# Mutating a nanobody against FliT

The target was the flagellar protein FliT from Ectothiorhodospira haloalkaliphila, and the binder was a 119-residue nanobody. Nothing was measured in a lab: every structure and outcome here was computed.

Target sequence: MGQGVEDVLAAAAELERLARQRITWARRGEWDALVESEARRGELAARIRVDVFEGRDDLGRSLADRLTRIRDLDEELVPLLEQARDELAVELQKVQKKAAGARAYDRTSRGEKG

Starting nanobody: EVQLVESGGGVVQPGGSLRLSCAASGSIFSDYLVAWYRQAPGKQRELVALITSRGVIDSADSVKGRFTISRVNAKDTVYLQMNSLRPEDTALYYCYMDNIGRPGGPQYWGQGTLVTVSS

Computed backbone of the complex, before any changes:
């Protein structure tokens, strides 16, 4: 019972530290570190049990405030990921256009007729 | 019954330091989570720092790196070392003890010690 409260407090604190670190990784483009952190994030999140704080309103509110901060950090991460996705899509289009142009040029140079 | 007595509050300039103490009268200190809360005028009481019986520590982001909580179970005493104090740290500081080993277990509050950070 009391071990449950301590375990949740420790896991929530670590989850917030990880959430802040993931923002830093995203801003620096360190995507491998961010992806590798998903397993640990899931393990920590699975330990969060609010029911063990029944009858402890001040501790429960402190946990709720922390969980709100974690949610806000995770929401901040979303636009960073969307920007990276959009940048990759733009680069893929450039590669596809360059490859298509090279194929058209190569066919013309060899005297091939469509 | 457990009574909590805080001490160490006072008036200090920005950048200064204070050490708060909370002594518990009675027994059964070793199984308790111990925390410091603070309340500024017109604001809700907020967690400053806590330490569990197994040594798990948590603190508010606003005080991380500046405040350190510690406990000495043999003396039934908890401390809050407050460094690099800022005007926004001005508040009534409360000691809190919670027997988290019991569902709905006893929770105790001190009467508070005033910290004023003012130039």
């Amino acid at each position: 019972m009391g071990q449950g409260v301590e375990d949740v407090l420790a896991a929530a604190a670590e989850l917030e530290r990880l959430a802040r670190q993931r923002i830093t990784w995203a801003r620096r483009g360190e995507w491998d570190a961010l992806v590798e952190s998903e397993a640990r994030r899931g393990e920590l999140a699975a330990r969060i049990r609010v029911d063990v704080f029944e009858g402890r309103d001040d501790l429960g509110r402190s946990l709720a405030d922390r969980l709100t901060r974690i949610r806000d950090l995770d929401e901040e991460l979303v636009p960073l990921l969307e920007q990276a996705r959009d940048e990759l899509a733009v680069e893929l289009q450039k590669v596809q256009k360059k490859a298509a142009g090279a194929r058209a040029y190569d066919r013309t140079s060899r005297g091939e007729k469509g | 019954e457990v009574q909590l007595v805080e001490s160490g509050g006072g008036v200090v300039q920005p950048g200064g330091s204070l050490r708060l103490s909370c002594a518990a009268s009675g027994s059964i200190f070793s199984d308790y989570l111990v925390a410091w809360y603070r309340q500024a005028p017109g604001k809700q009481r907020e967690l400053v720092a806590l330490i569990t019986s197994r040594g798990v520590i948590d603190s508010a982001d606003s005080v991380k790196g500046r405040f350190t909580i510690s406990r000495v179970n043999a003396k039934d005493t908890v401390y809050l070392q407050m460094n690099s104090l800022r005007p926004e740290d001005t508040a009534l500081y409360y000691c809190y003890m919670d027997n988290i080993g019991r569902p709905g277990g006893p929770q105790y509050w001190g009467q508070g010690t005033l910290v004023t950070v003012s130039s």

Residues are numbered sequentially along each chain, without an antibody numbering scheme.

The starting design lay against FliT's N-terminal helix and the stretch from R56 to R69. In its CDR2 loop, T52 and R54 held target E6, while binder D58 paired with target R66. In CDR3, D98 paired with target R56, and I100 rested against target G2, V5 and E6. CDR1's L33 touched target L59. Each step mutated the best design so far, the incumbent, and was compared with it.

## Step 1: T52I

The T52I variant was predicted to bind far worse. In CDR2, T52 had hydrogen-bonded to target E6, and with isoleucine there was no reliable pose. Isoleucine branches like threonine but lacks its hydroxyl, which the glutamate probably needed as a partner.

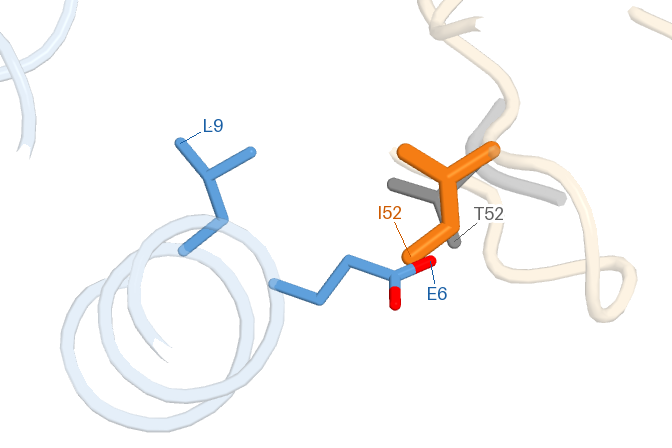
T52I on the incumbent's pose near target E6 and L9, with the old side chain gray, the new one orange and target residues blue. Throughout, dashed lines are the polar contacts of just the one model drawn; the text counts only contacts that most of the models share.

## Step 2: R54L + Q107E

R54L + Q107E was likely a setback. Leucine still touched target E6 but gave up the arginine's salt bridges to target E6 and D7. In CDR3, E107 lost the glutamine's contacts with target G55 and R56 and put a negative charge near target D58. Either mutation could have been responsible.

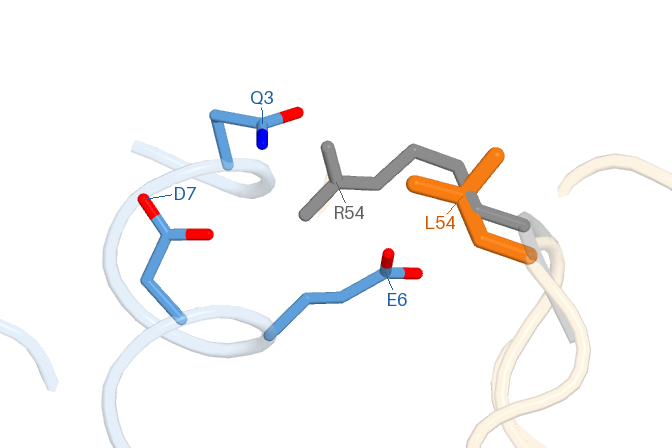
R54L with target Q3, E6 and D7.

## Step 3: R102Y

Compared with the incumbent, the binder carrying R102Y showed essentially no change in predicted affinity. This CDR3 position hydrogen-bonded to target R56 through its backbone, which tyrosine did equally well. Binder I100 lost contact with target G2, at no apparent cost.

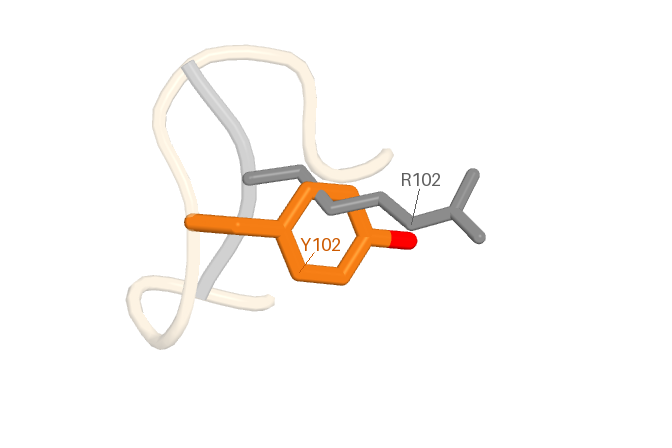
Close-up of R102Y, with no target residue near enough to draw.

## Step 4: I57S

For the I57S variant, the modelled affinity improved. I57, in CDR2, had made no consistent contact, whereas S57 hydrogen-bonded to target R66 through its backbone. Binder Y37 gained a hydrogen bond to target D58 and binder V56 reached target L9, though binder R45 lost its salt bridge to target D58. The smaller residue may have let the loop settle differently. This variant became the incumbent.

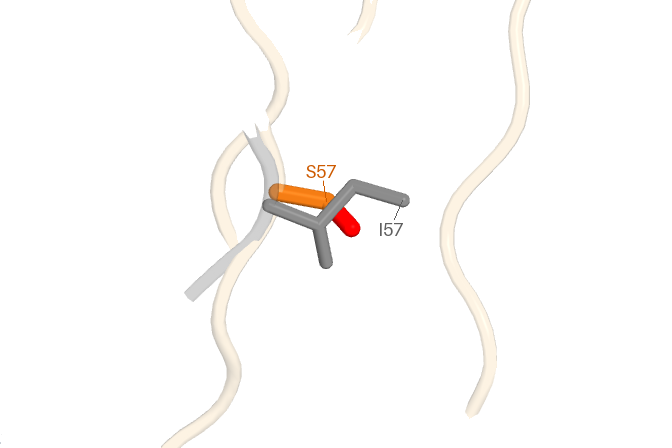
I57S, with the old binder overlaid on the new pose and no target residue near enough to draw.

## Step 5: T52E + D58K

For T52E + D58K, the computed call was strongly unfavorable, and no convincing pose emerged. Glutamate replaced the hydrogen-bonding partner of target E6, while lysine replaced an aspartate that bridged target R66 and R69. Both plausibly turned attraction into repulsion.

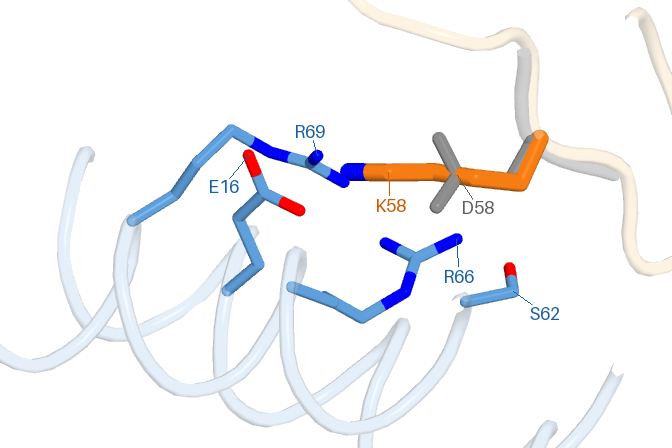
D58K on the incumbent's pose, with target E16, S62, R66 and R69.

## Step 6: D98G

D98G presumably made the binder far inferior to the incumbent. Glycine erased the salt bridge to target R56 and may also have loosened CDR3. This one mutation was enough to leave the docking uncertain.

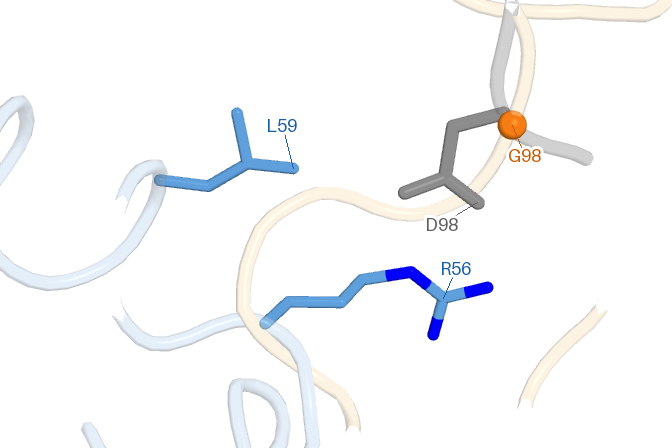
D98G on the incumbent's pose, with target R56 and L59.

## Step 7: L33V + R54E

The L33V + R54E variant was predicted to bind much more weakly, with no dependable pose. Valine shortened the side chain touching target L59, and glutamate put a negative charge where arginine had paired with target E6 and D7. The charge reversal looked the likelier cause, but it was not tested alone.

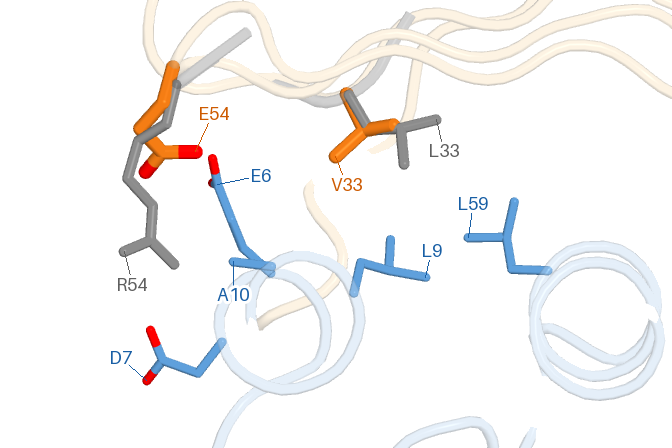
L33V + R54E on the incumbent's pose, with target E6, D7, L9, A10 and L59.

## Step 8: L33S + I100M

L33S + I100M was likely a major setback. Binder L33 had touched target L59, and binder I100 had rested on target V5, E6 and R56. The variant docked differently, with S33 hydrogen-bonding to target E91 and M100 against target E87 and E91. Losing nonpolar packing may have undermined the original site.

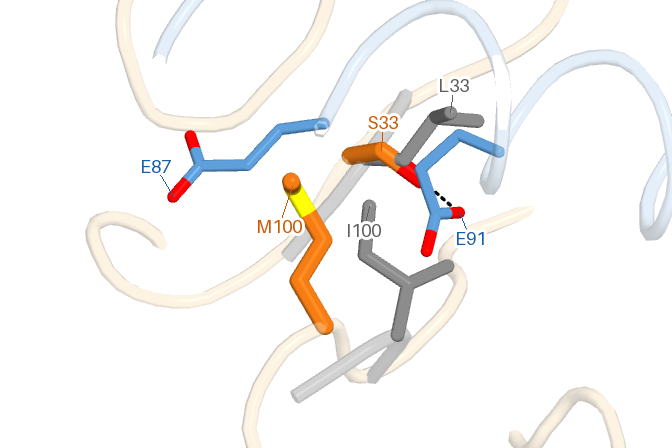
L33S + I100M with target E87 and E91, the old binder overlaid on the new pose.

## Step 9: S57T

Against the incumbent, S57T showed a loss of predicted affinity. The backbone bond to target R66 survived, but binder T52 lost its hydrogen bond to target E6, and binder V56 left target L9. Threonine branches at its beta carbon, like the original isoleucine, which may have shifted the loop.

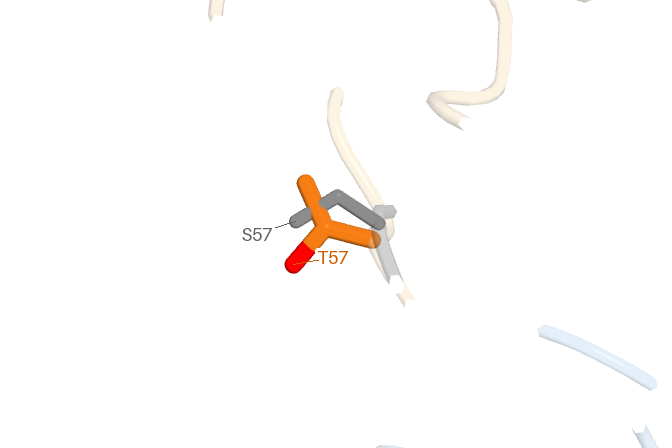
Close-up of S57T, with no target residue within drawing range.

## Step 10: D58Q + D98G

For D58Q + D98G, the expected affinity declined steeply. The pair removed the aspartates facing target R66, R69 and R56, and no clear pose remained. D98G had done as much alone, so this said little about the glutamine.

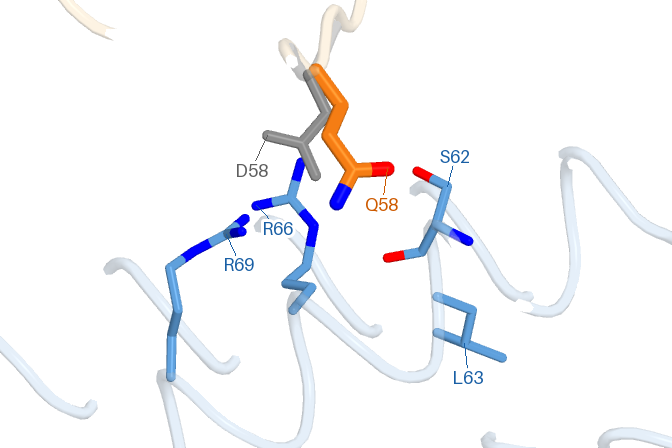
D58Q on the incumbent's pose, with target S62, L63, R66 and R69.

## Step 11: S57N

For S57N, the computed call was neutral. Asparagine kept the backbone bond to target R66. It is larger than serine and has no hydroxyl, so neither serine's tiny size nor its hydroxyl seemed essential. The incumbent stayed.

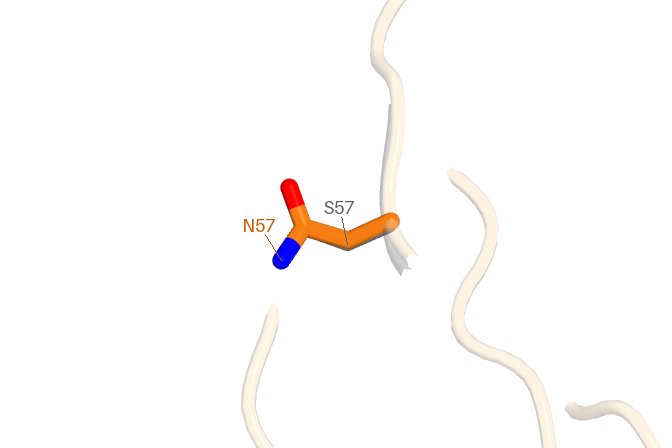
Close-up of S57N, with no target residue near enough to draw.

## Step 12: S53H + D98Y

S53H + D98Y presumably left the binder far inferior to the incumbent, and its placement became uncertain. Bulky rings replaced S53, which had hydrogen-bonded to target E6, and D98, the partner of target R56. The damage was consistent with a need for the aspartate, though the histidine may have contributed.

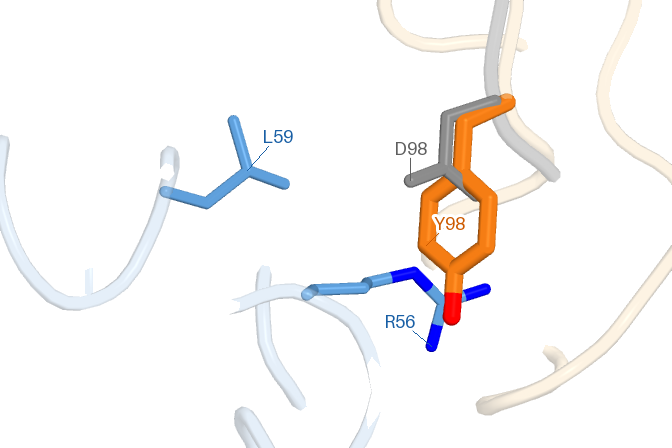
D98Y on the incumbent's pose, with target R56 and L59.

## Step 13: S57V

The S57V variant was predicted to bind worse. The backbone bond to target R66 persisted, so the contacts did not explain the drop. The series suggested a matter of loop shape: beta-branched isoleucine, threonine and valine all trailed serine, while asparagine matched it.

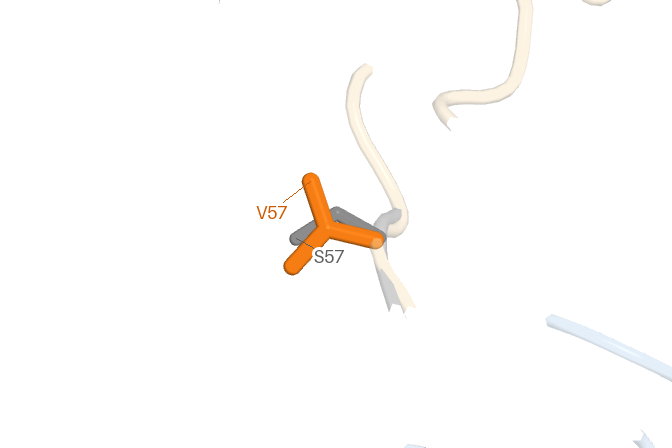
Close-up of S57V, with no target residue within drawing range.

## Step 14: I100D

I100D was likely a severe setback. Isoleucine had nestled against target V5, E6 and R56, and with aspartate no credible pose was found. Burying a carboxylate beside a valine and a glutamate probably cost more than the nearby arginine could repay.

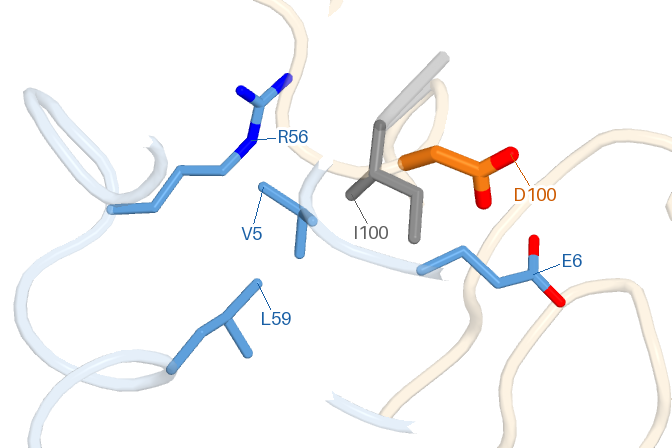
I100D on the incumbent's pose, with target V5, E6, R56 and L59.

## Step 15: T52W

Relative to the incumbent, T52W showed a large loss of predicted affinity and no settled pose. Tryptophan removed the hydroxyl that bonded to target E6 and probably crowded the helix. Like isoleucine and glutamate before it, it was no stand-in for a small hydrogen-bond donor.

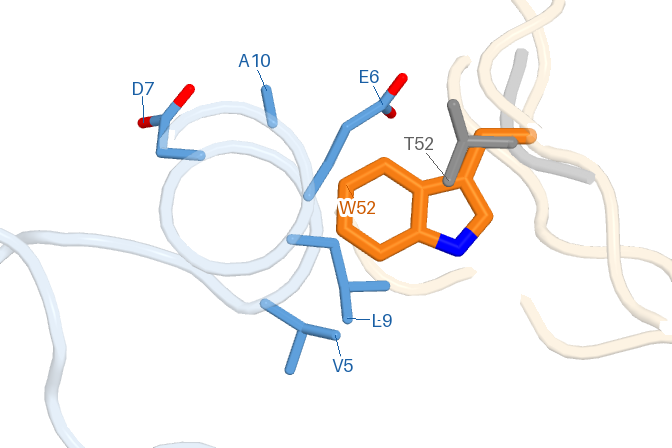
T52W on the incumbent's pose, with target V5, E6, D7, L9 and A10.

## Step 16: D58Y + G105Q

For D58Y + G105Q, the modelled affinity fell sharply, and the docking was unresolved. Tyrosine could not replace the salt bridges to target R66 and R69. Glutamine added bulk in CDR3 where glycine had only grazed target R56. Their effects could not be separated.

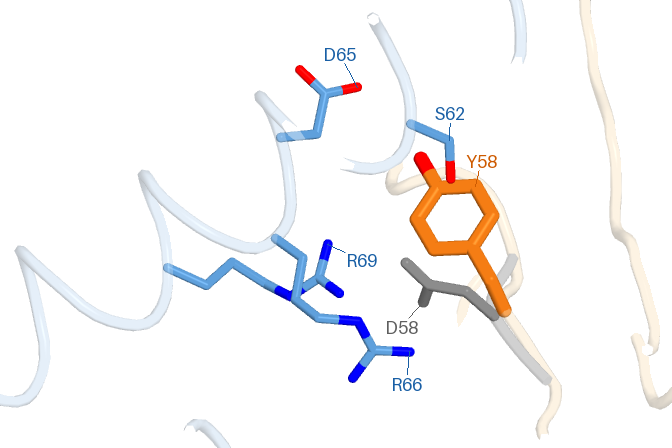
D58Y on the incumbent's pose, with target S62, D65, R66 and R69.

## Step 17: L50F + I100L

For L50F + I100L, the computed call was favorable. In CDR2, L50 had only brushed target L59 and S62, whereas phenylalanine packed against target L9 and L59, apparently filling a nonpolar gap. L100 kept the isoleucine's contacts and added backbone hydrogen bonds to target G2 and Q3. Binder L47 also gained contact with target D58. Neither mutation was tested alone, and both were carried into the new incumbent.

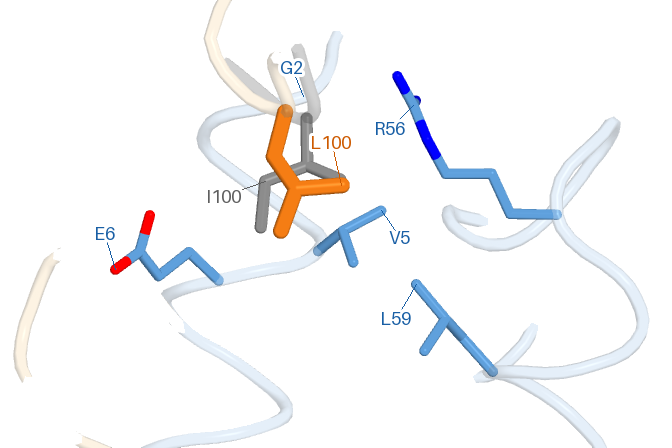
I100L with target G2, V5, E6, R56 and L59.

## Step 18: G101N + P103R

G101N + P103R presumably left the binder on par with the incumbent. In CDR3, G101 had only skimmed target G2 and Q3, and P103 had no lasting contact. Neither replacement engaged the target, so the pair was not kept.

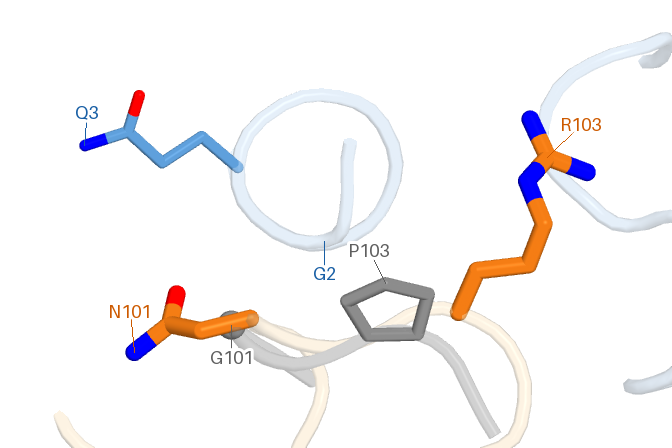
G101N + P103R with target G2 and Q3.

## Step 19: V56H + R102Y

The V56H + R102Y variant was predicted to bind far worse, with no trustworthy pose. Binder V56 had sat against target L9 and A10, while binder R102 hardly reached target R56. R102Y had been neutral in an earlier design, which pointed tentatively to the larger, more polar histidine fitting poorly on that nonpolar patch.

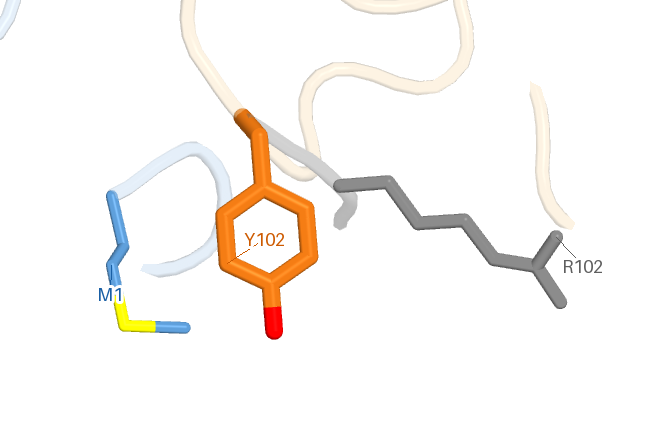
R102Y on the incumbent's pose, with target M1.

## The final design

The best design came from step 17 and carried L50F + I57S + I100L. It had a confidently modelled interface and was predicted to bind far better than the start.

Final nanobody: EVQLVESGGGVVQPGGSLRLSCAASGSIFSDYLVAWYRQAPGKQRELVAFITSRGVSDSADSVKGRFTISRVNAKDTVYLQMNSLRPEDTALYYCYMDNLGRPGGPQYWGQGTLVTVSS

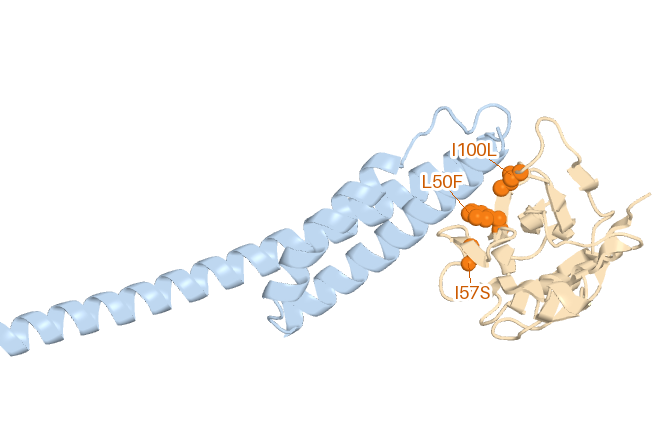
The final complex, with the target pale blue, the binder pale orange and the side chains that differ from the start as orange spheres.

## What FliT wants from a binder

The predictions favored complementary charges around a nonpolar center. For target E6 and D7, that meant a small hydroxyl-bearing residue at binder position 52, supported by S53 and a positive R54. For the target's arginines, it meant aspartates: binder D98 for R56, and binder D58 for R66 and R69. The evidence was firmest for T52 and D98, since S53, R54 and D58 were only mutated alongside other residues.

Between those charges, target V5, L9, A10 and L59 were best matched by nonpolar side chains: binder L33, F50, V56 and L100. Binder position 57 favored serine or asparagine, while 101 to 103 appeared tolerant but offered no gain.

The changes to avoid, by these predictions, were removing or reversing the paired charges, replacing T52 with a bulky or nonpolar residue, putting an acid at position 100, and beta-branching at position 57.